The target is a YokE-like PH domain-containing protein from Listeria: MYETMIAKAGARELLGMNTSLIYGSFSYRIEGELMELDGLWISNEDAFIFYLENEEIYLLKKFAYEEIQILEQKISIVSMTKKLILKFKNKESYTLLVANGEAKVFANSVNERIQKVSQD

The starting binder is an antibody Fv: VH: QVQLVQSGAEVKKPGASVKVSCKGSGYTFTDYIIHWVRQAPGQRLEWIGEIDTESGDTYYNQKFKGRVTLTVDISASTAYMELSSLRSEDTAVYYCARRPKRKSSLGSKEVWGQGTLVTVSS VL: DVVMTQSPLSLPVTPGEPASISCRSSQSLQYDPSSSNLNWYLQKPGQSPQLLIYGVEILASGVPDRFSGSGSGTDFTLKISRVEAEDVGVYYCMQIFEKPRTFGQGTKVEIK

Structure prediction before any mutation:
């Protein structure tokens, strides 16, 4: 549950000042099969993180803002699914399917931090 | 409590066979694949093969070609590994382990048995 | 078969210090950039192996977050941010890219 995951992230001290977050997907391909994991995408001044913790696993994946090109919003009219495309400077990208939270607000917050790191 | 409990240590002569059991409890046996791994003294872990506990389908490491047979008894929630034509180099601890059958269940649900020492000596 | 090579094979550590273990495969473990086909195991003295990390960087439940995994292609790393006495044992990587599954030689971590 979204709220339960936020509480766990707080207990892990992952939520700092000015934290923006959504609940959404991250994908791995393991043993030839695509696995989509639903967790928290967390952005604050110090870190951009994908976090998932449940009875089976703990995953904390950190991304460096200086390696990210842009976080773009896409909306599928057919499915009404909110998508964010995380594009890296090395041309790799990830598609995030947003289940909970404000995708546009999150993307704007992340992109502001990307721009701030580029100015320094 | 999820457990895999293996049969006791075995001492065998070259040319004999051994059958090690692995009984699962505390979970739905047919939701998992059973893998077998061995570790000879001072050696790395070595994958033997796996069995789909529902279908009985197997995959064997070719290193053991023709000498290993994996089976299951679903009603007893028990997997078996039989190794024939034993040689002294087959002396090892033999482990069973469960892994989820579907990738939607993460591999973190992997549980290992306690191991079974098989000693092959003349 | 995919050959897995670990280094170092022996790693004496002081409690509280970081530790790092390398695992290299004889071929890429990736079909595409999102592929994550390597596990890490710990075998404590006198015990069965236990899964620490699944799919390069996913910690199994109950594994302390001082453990982390990373890597891609042919090069993978297990890190312990602060070694504790309970972390002693032999660490193995295992590729899950193809069958047969194959393990590294093991890295023995011990208190010096």
């Amino acid at each position: 549950m979204y709220e339960t995951m936020i509480a766990k992230a707080g207990a892990r001290e992952l939520l700092g000042m000015n934290t923006s977050l959504i609940y959404g997907s991250f994908s791995y391909r393991i043993e030839g099969e695509l696995m989509e994991l639903d967790g928290l995408w967390i952005s604050n001044e110090d870190a951009f993180i994908f976090y998932l913790e449940n009875e089976e696993i703990y995953l904390l994946k950190k991304f460096a803002y200086e390696e990210i090109q842009i976080l773009e919003q896409k909306i599928s009219i057919v499915s009404m699914t909110k998508k964010l495309i995380l594009k890296f400077k090395n041309k790799e990208s990830y598609t995030l399917l947003v289940a909970n939270g404000e995708a546009k607000v999150f993307a704007n917050s992340v992109n502001e931090r990307i721009q701030k790191v580029s100015q320094d | 409590q999820v457990q895999l409990v293996q049969s006791g240590a075995e001492v065998k002569k070259p040319g004999a066979s051994v059958k090690v059991s692995c009984k699962g409890s505390g979970y739905t046996f047919t939701d998992y694949i059973i893998h077998w791994v061995r570790q000879a003294p001072g050696q790395r872990l070595e994958w033997i093969g796996e069995i789909d506990t529902e279908s009985g389908d197997t995959y064997y490491n070719q290193k053991f070609k023709g000498r290993v047979t994996l089976t299951v008894d679903i009603s007893a929630s028990t997997a078996y590994m039989e190794l024939s034509s034993l040689r002294s180099e087959d002396t090892a601890v033999y482990y069973c382990a469960r892994r989820p059958k579907r990738k939607s269940s993460l591999g973190s649900k992997e549980v290992w048995g306690q191991g079974t020492l098989v000693t092959v000596s003349s | 078969d995919v050959v897995m090579t670990q280094s170092p094979l022996s790693l004496p550590v002081t409690p509280g210090e970081p530790a790092s273990i390398s695992c290299r495969s004889s071929q890429s473990l990736q079909y595409d950039p999102s592929s994550s086909n390597l596990n890490w195991y710990l075998q404590k003295p006198g015990q069965s192996p236990q899964l620490l990390i699944y799919g390069v960087e996913i910690l199994a439940s109950g594994v302390p977050d001082r453990f982390s995994g990373s890597g891609s292609g042919t090069d993978f790393t297990l890190k312990i941010s602060r070694v504790e006495a309970e972390d002693v044992g032999v660490y193995y990587c295992m590729q899950i890219f193809e069958k047969p599954r194959t393990f590294g030689q093991g890295t023995k971590v011990e208190i010096k």

The site centres on the target's strands, where Tyr28, Ile30, Met35, Leu37, Ile57 and Leu59 offer largely nonpolar surface. Charged groups lie around them, including Arg29, Lys61 and the loop residues Glu31 and Glu56. Binder residues always carry VH or VL, unprefixed residues belong to the target, and numbering runs sequentially along each chain.

All structures and binding changes here are computed predictions, not observations. Each round makes its swaps on the reference, the best design so far.

What does VH Lys103Pro + VH Ser108Arg do in CDR-H3?

Prediction: Binding is expected to be far weaker, so the start remains the reference. There, VH Lys103 forms a salt bridge with Glu31 and rests against Glu33 and Met35, while VH Ser108 hydrogen-bonds to the Glu56 backbone. The variant has no reliable pose, and neither swap can be singled out.

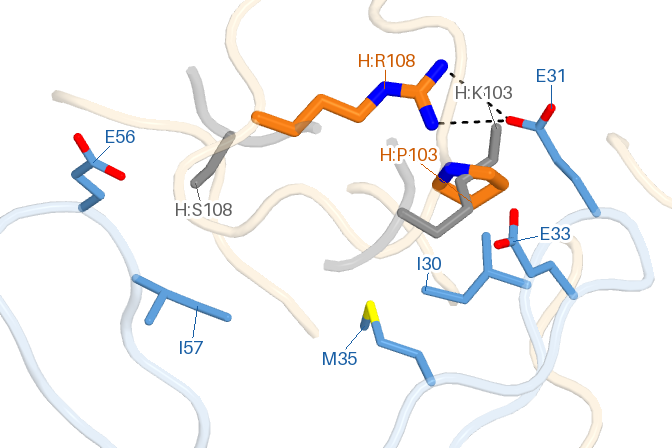
VH Lys103Pro + VH Ser108Arg near Glu31, Met35 and Glu56, with old side chains gray, new ones orange and target residues blue. Each close-up shows one of several predicted models, with close polar atoms joined by dashes; the text counts only contacts that most of the models share.

How does VL Ser34Leu, in CDR-L1, fare?

Prediction: The swap is predicted to strengthen binding and enters the reference. The serine's backbone hydrogen bond with Arg29 survives, and leucine adds packing against Ser27 and Tyr94. Nearby, VL Asp32 now lies against Arg29. The gain plausibly comes from covering more surface while preserving the backbone pairing.

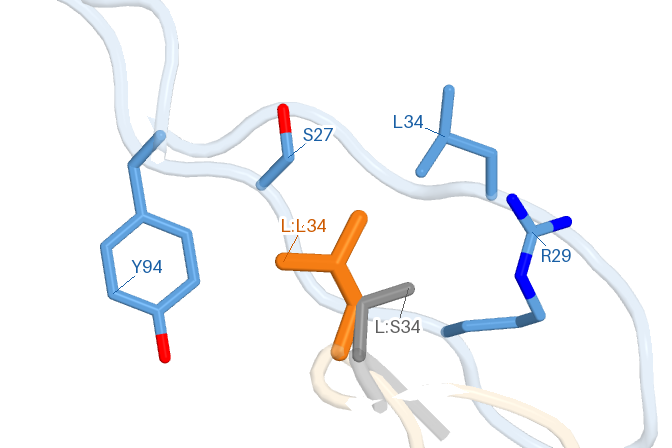
VL Ser34Leu beside Ser27, Arg29 and Tyr94.

What about VL Asn37Lys, in the same loop?

Prediction: The modelled binding is much weaker, and asparagine stays. VL Asn37 hydrogen-bonds to the backbone of Glu31. A longer, charged lysine may be unable to match that geometry, though the variant cannot be placed with confidence.

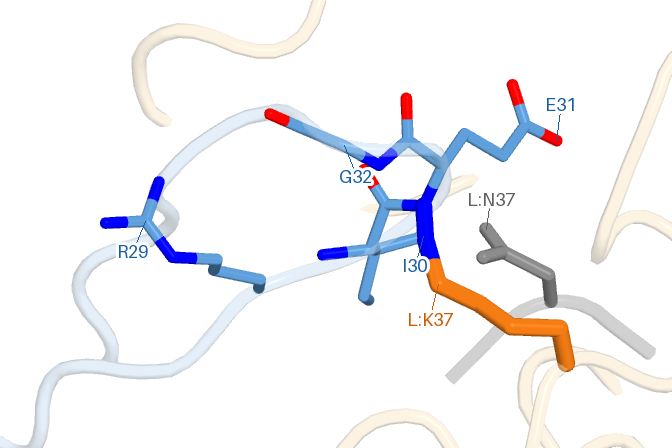
VL Asn37Lys with Arg29, Ile30 and Glu31.

What follows from VL Asp32Tyr, also in CDR-L1?

Prediction: This swap is predicted to be highly damaging and is dropped. VL Asp32 both packs against Arg29 and pairs with its positive charge. No dependable pose emerges for the variant, but neutral tyrosine cannot form that salt bridge, a likely cost.

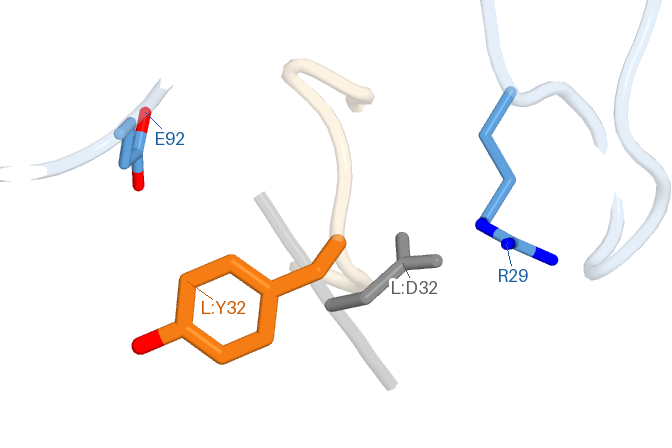
VL Asp32Tyr near Arg29 and Glu92.

How does CDR-L1 respond to VL Ser36Arg?

Prediction: Stronger binding is predicted, giving a new reference. Like serine, arginine contacts Tyr28 and pairs backbone to backbone with Arg29, but it also reaches Tyr94 with a hydrogen bond. That reach may outweigh its closeness to the positive Lys61. Elsewhere, VL Tyr54 gains contact with Met35, and VH Leu106 trades Leu37 for Glu56.

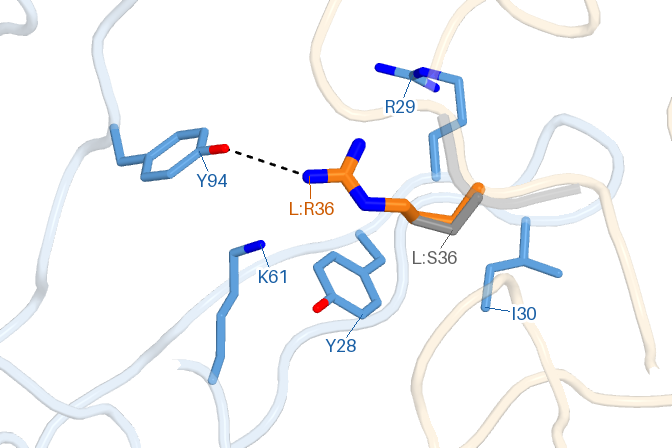
VL Ser36Arg among Tyr28, Arg29, Lys61 and Tyr94.

What happens with VH Lys109Asn + VL Gly55Asp, in CDR-H3 and CDR-L2?

Prediction: The pair is predicted to weaken binding sharply, and the reference stands. VH Lys109 leans on Glu56, while VL Gly55 only grazes Tyr28 and Ile30. A carboxylate might sit poorly against that nonpolar surface, but with paired swaps and no trustworthy pose, the cause stays open.

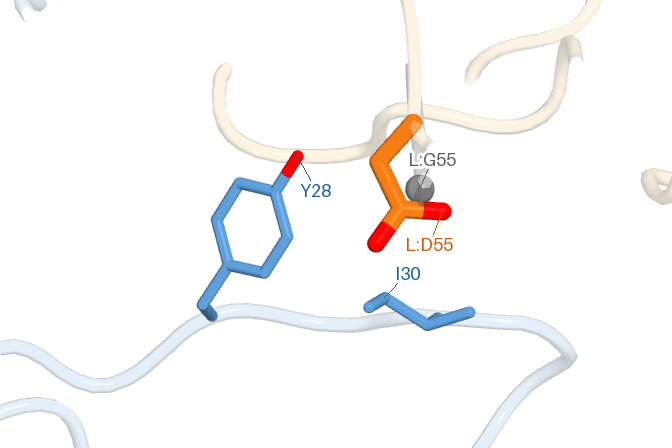
VL Gly55Asp next to Tyr28 and Ile30.

And if the round combines VH Lys109Phe + VL Leu34Asn?

Prediction: Computed binding is far weaker, so neither is kept. The swaps replace the lysine beside acidic Glu56 with a nonpolar ring, and the leucine against Tyr94 with a polar amide. Either could be a mismatch, and the variant's pose is too uncertain to say which.

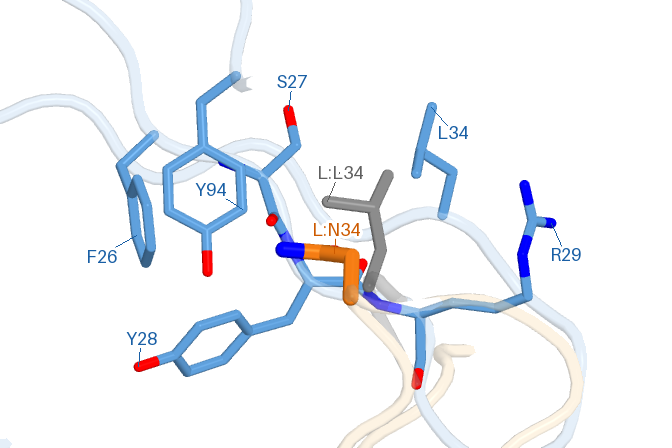
VL Leu34Asn, laid onto the earlier design's pose, near Ser27, Arg29 and Tyr94.

What does VH Ser108Arg do on its own?

Prediction: It is predicted to be tolerated, with binding about level, and is not carried forward. In this reference, VH Ser108 has no steady partner on the target. Arginine finds a salt bridge with Glu31, while VH Leu106 loses contact with Glu56. Glu31 already has positive partners, so another may add little.

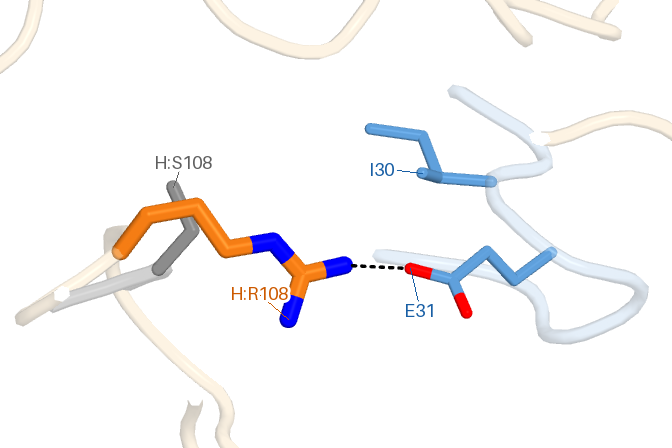
VH Ser108Arg with Ile30 and Glu31.

Where does VL Gly55Tyr leave the design?

Prediction: Its predicted binding is much weaker, and glycine remains. Where glycine merely brushes the target, tyrosine presses against Tyr28, Ile30 and Met35. However, the neighbouring VL Tyr54 loses Ile30 and Met35, and VH Leu106 loses Glu56. The new ring appears to displace existing packing.

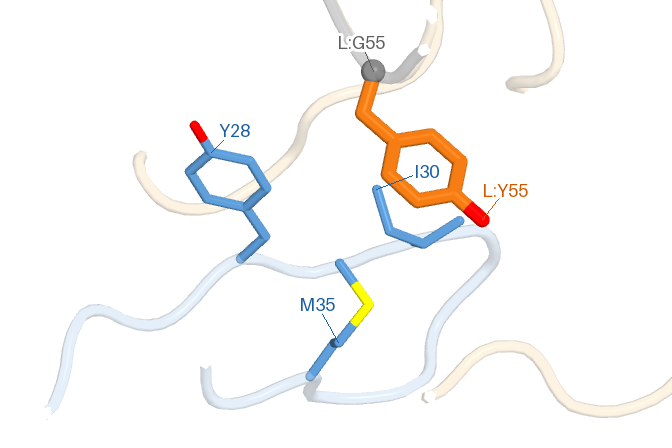
VL Gly55Tyr beside Tyr28, Ile30 and Met35.

What is the effect of VL Ala60Ile, further along CDR-L2?

Prediction: The swap is predicted to be advantageous and joins the reference. Alanine makes only glancing contact with Glu56, and isoleucine does likewise with Glu56 and Ile57, while VH Leu106 comes off Glu56. These small changes do not explain the gain.

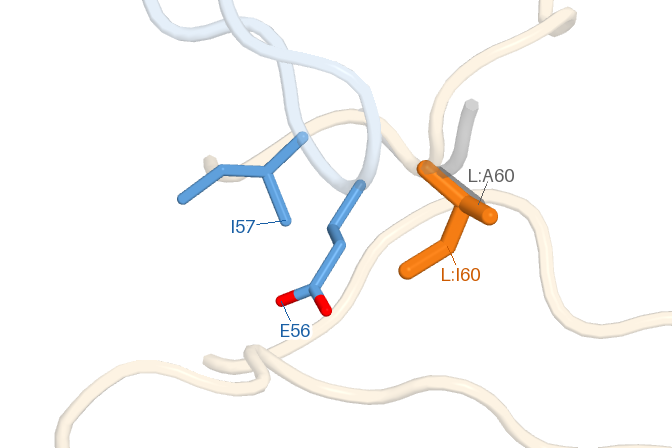
VL Ala60Ile near Glu56 and Ile57.

How does VH Ser108Gly + VL Gly55Phe compare?

Prediction: Weaker binding is predicted, and both are set aside. VH position 108 gives up a faint contact with Ile57. VL Phe55 covers Tyr28, Ile30 and Met35, where glycine just skims Ile30, but VL Tyr54 loses Ile30, and Glu31 loses its salt bridge with VH Lys103 and its packing with VL Ile96. This resembles the apparent crowding by tyrosine, although the VH swap may contribute.

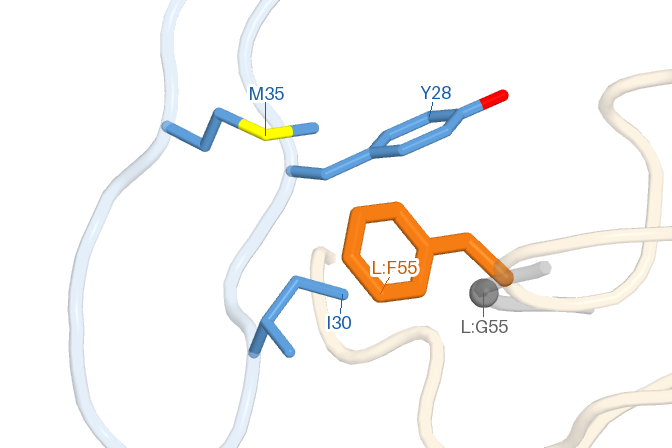
VL Gly55Phe with Tyr28, Ile30 and Met35.

Back in CDR-L1, what comes of VL Arg36Tyr?

Prediction: It is predicted to weaken binding, so arginine stays. Tyrosine keeps the Tyr28 packing and the Arg29 backbone bond, and removes the like charge near Lys61. Yet the hydrogen bond to Tyr94 disappears, as does the salt bridge from VH Lys103 to Glu31. Serine also lacks the Tyr94 bond, suggesting that arginine's long polar reach matters.

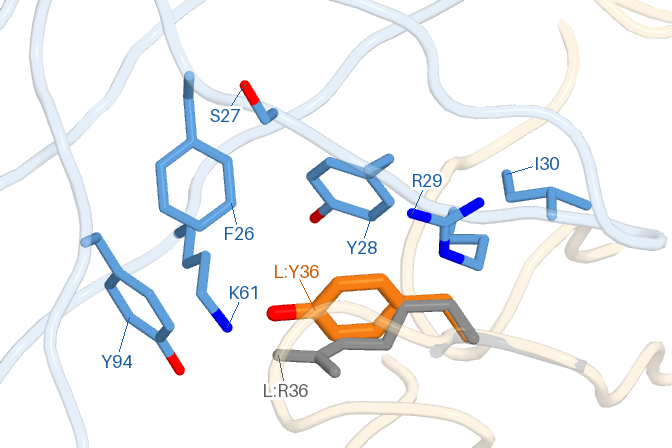
VL Arg36Tyr among Tyr28, Arg29, Lys61 and Tyr94.

What about VH Ser108Arg + VL Tyr54Phe, pairing CDR-H3 with a framework position?

Prediction: Together they are predicted to strengthen binding, and both enter the reference. VH Arg108 lies along Met35 and Ile57, where serine scarcely reaches Ile57. VL Phe54 keeps Ile30 and Met35 without the hydroxyl, while VH Lys103 loses its bridge to Glu31. Better coverage of the nonpolar patch may be responsible, but neither swap is tested alone on this background.

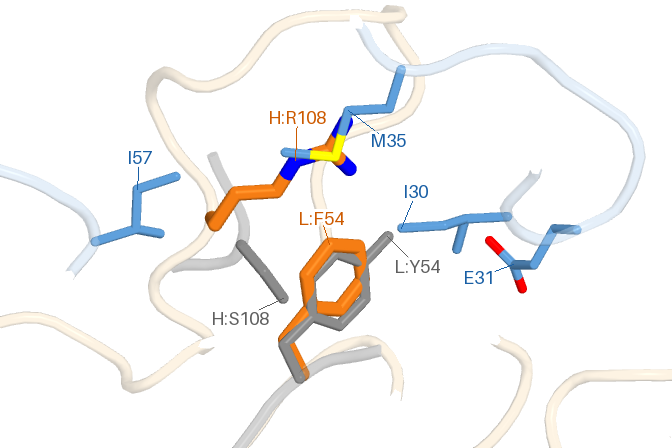
VH Ser108Arg + VL Tyr54Phe around Ile30, Met35 and Ile57.

How does VH Lys109Asn + VL Arg101Met, in CDR-H3 and CDR-L3, turn out?

Prediction: Modelled binding is essentially unchanged, and the reference holds. VH position 109 only brushes the target either way. VL Arg101 forms a salt bridge with Glu31, which methionine hardly contacts. That bridge seems dispensable here, perhaps because VH Arg99 still pairs with Glu31.

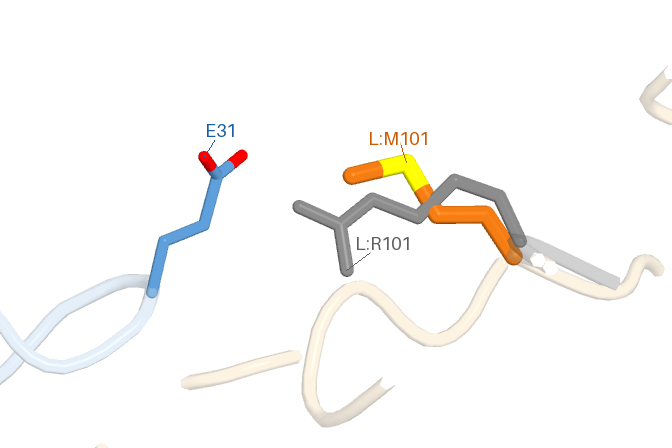
VL Arg101Met beside Glu31.

What does VL Leu34Phe + VL Asn37Ser do in CDR-L1?

Prediction: The combination is predicted to be damaging and is not adopted. Phenylalanine retains the Arg29 and Tyr94 contacts and adds Ser27, Tyr28 and the target's own Leu34. Serine lacks asparagine's bond to the Glu31 backbone and only grazes Arg29. VH Arg108 also loses Met35, and VL Ile58 loses Leu37. The missing hydrogen bond would fit the VL Asn37Lys result, but the larger ring could share the blame.

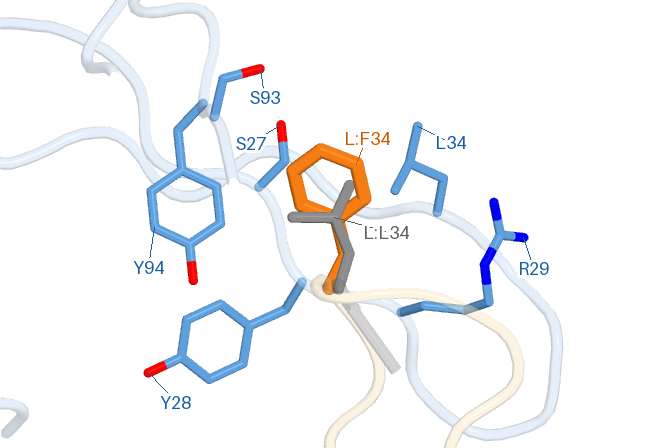
VL Leu34Phe with the target's Ser27, Tyr28, Leu34 and Tyr94.

What happens when VH Lys103Pro is the only swap?

Prediction: It is predicted to be tolerated without benefit, so lysine stays. VH Lys103 now packs only against Glu33. Proline adds Ile30 and Met35, but VH Arg99 loses its Glu31 bridge and VH Arg108 loses Met35, changes that may cancel. The same proline and VH Arg108 fare badly in the first round, so their effect seems to depend on the surrounding design.

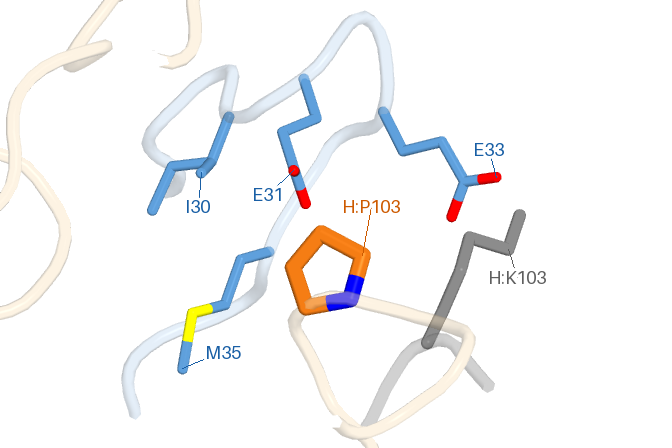
VH Lys103Pro near Ile30, Glu31, Glu33 and Met35, with the old binder laid onto the new pose.

The best design overall carries VH Ser108Arg + VL Ser34Leu + VL Ser36Arg + VL Tyr54Phe + VL Ala60Ile. Its predicted binding is far stronger than the start's, with a confidently modelled interface.

Its sequence is: VH: QVQLVQSGAEVKKPGASVKVSCKGSGYTFTDYIIHWVRQAPGQRLEWIGEIDTESGDTYYNQKFKGRVTLTVDISASTAYMELSSLRSEDTAVYYCARRPKRKSSLGRKEVWGQGTLVTVSS VL: DVVMTQSPLSLPVTPGEPASISCRSSQSLQYDPLSRNLNWYLQKPGQSPQLLIFGVEILISGVPDRFSGSGSGTDFTLKISRVEAEDVGVYYCMQIFEKPRTFGQGTKVEIK

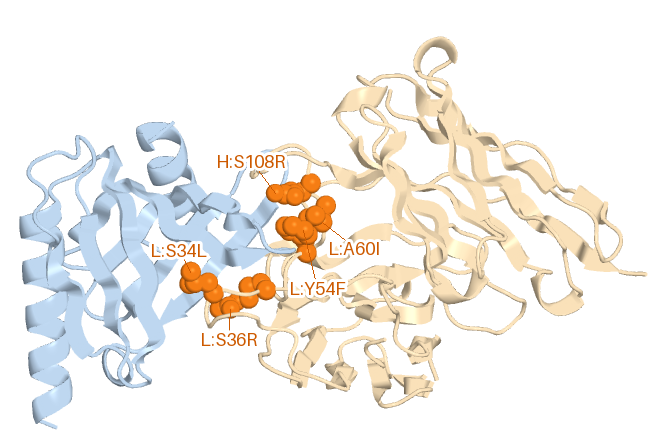
The whole final complex, with the target pale blue, the binder pale orange and side chains that differ from the start as orange spheres.

So what does this target want from a binder? The predictions favor an interface carried mainly by VL and anchored backbone to backbone: VL Leu34 and VL Arg36 with Arg29, VL Leu59 with Tyr58, and VL Ser61 with Glu56. In CDR-L1, they favor an acid at VL 32, a nonpolar leucine at VL 34, a long polar arginine at VL 36 and asparagine's amide at VL 37.

VL Phe54, VL Ile58 and VH Arg108 cover the nonpolar patch, and isoleucine is preferred to alanine at VL 60 for unclear reasons. VL Glu57, VL Asp65 and VH Arg99 complement Lys61, Arg12 and Glu31, respectively, though no swap tests them. The predictions argue against bulk or charge in place of VL Gly55, against giving up VL Asp32 or VL Asn37, and against adding rings whose new contacts come at a neighbour's expense.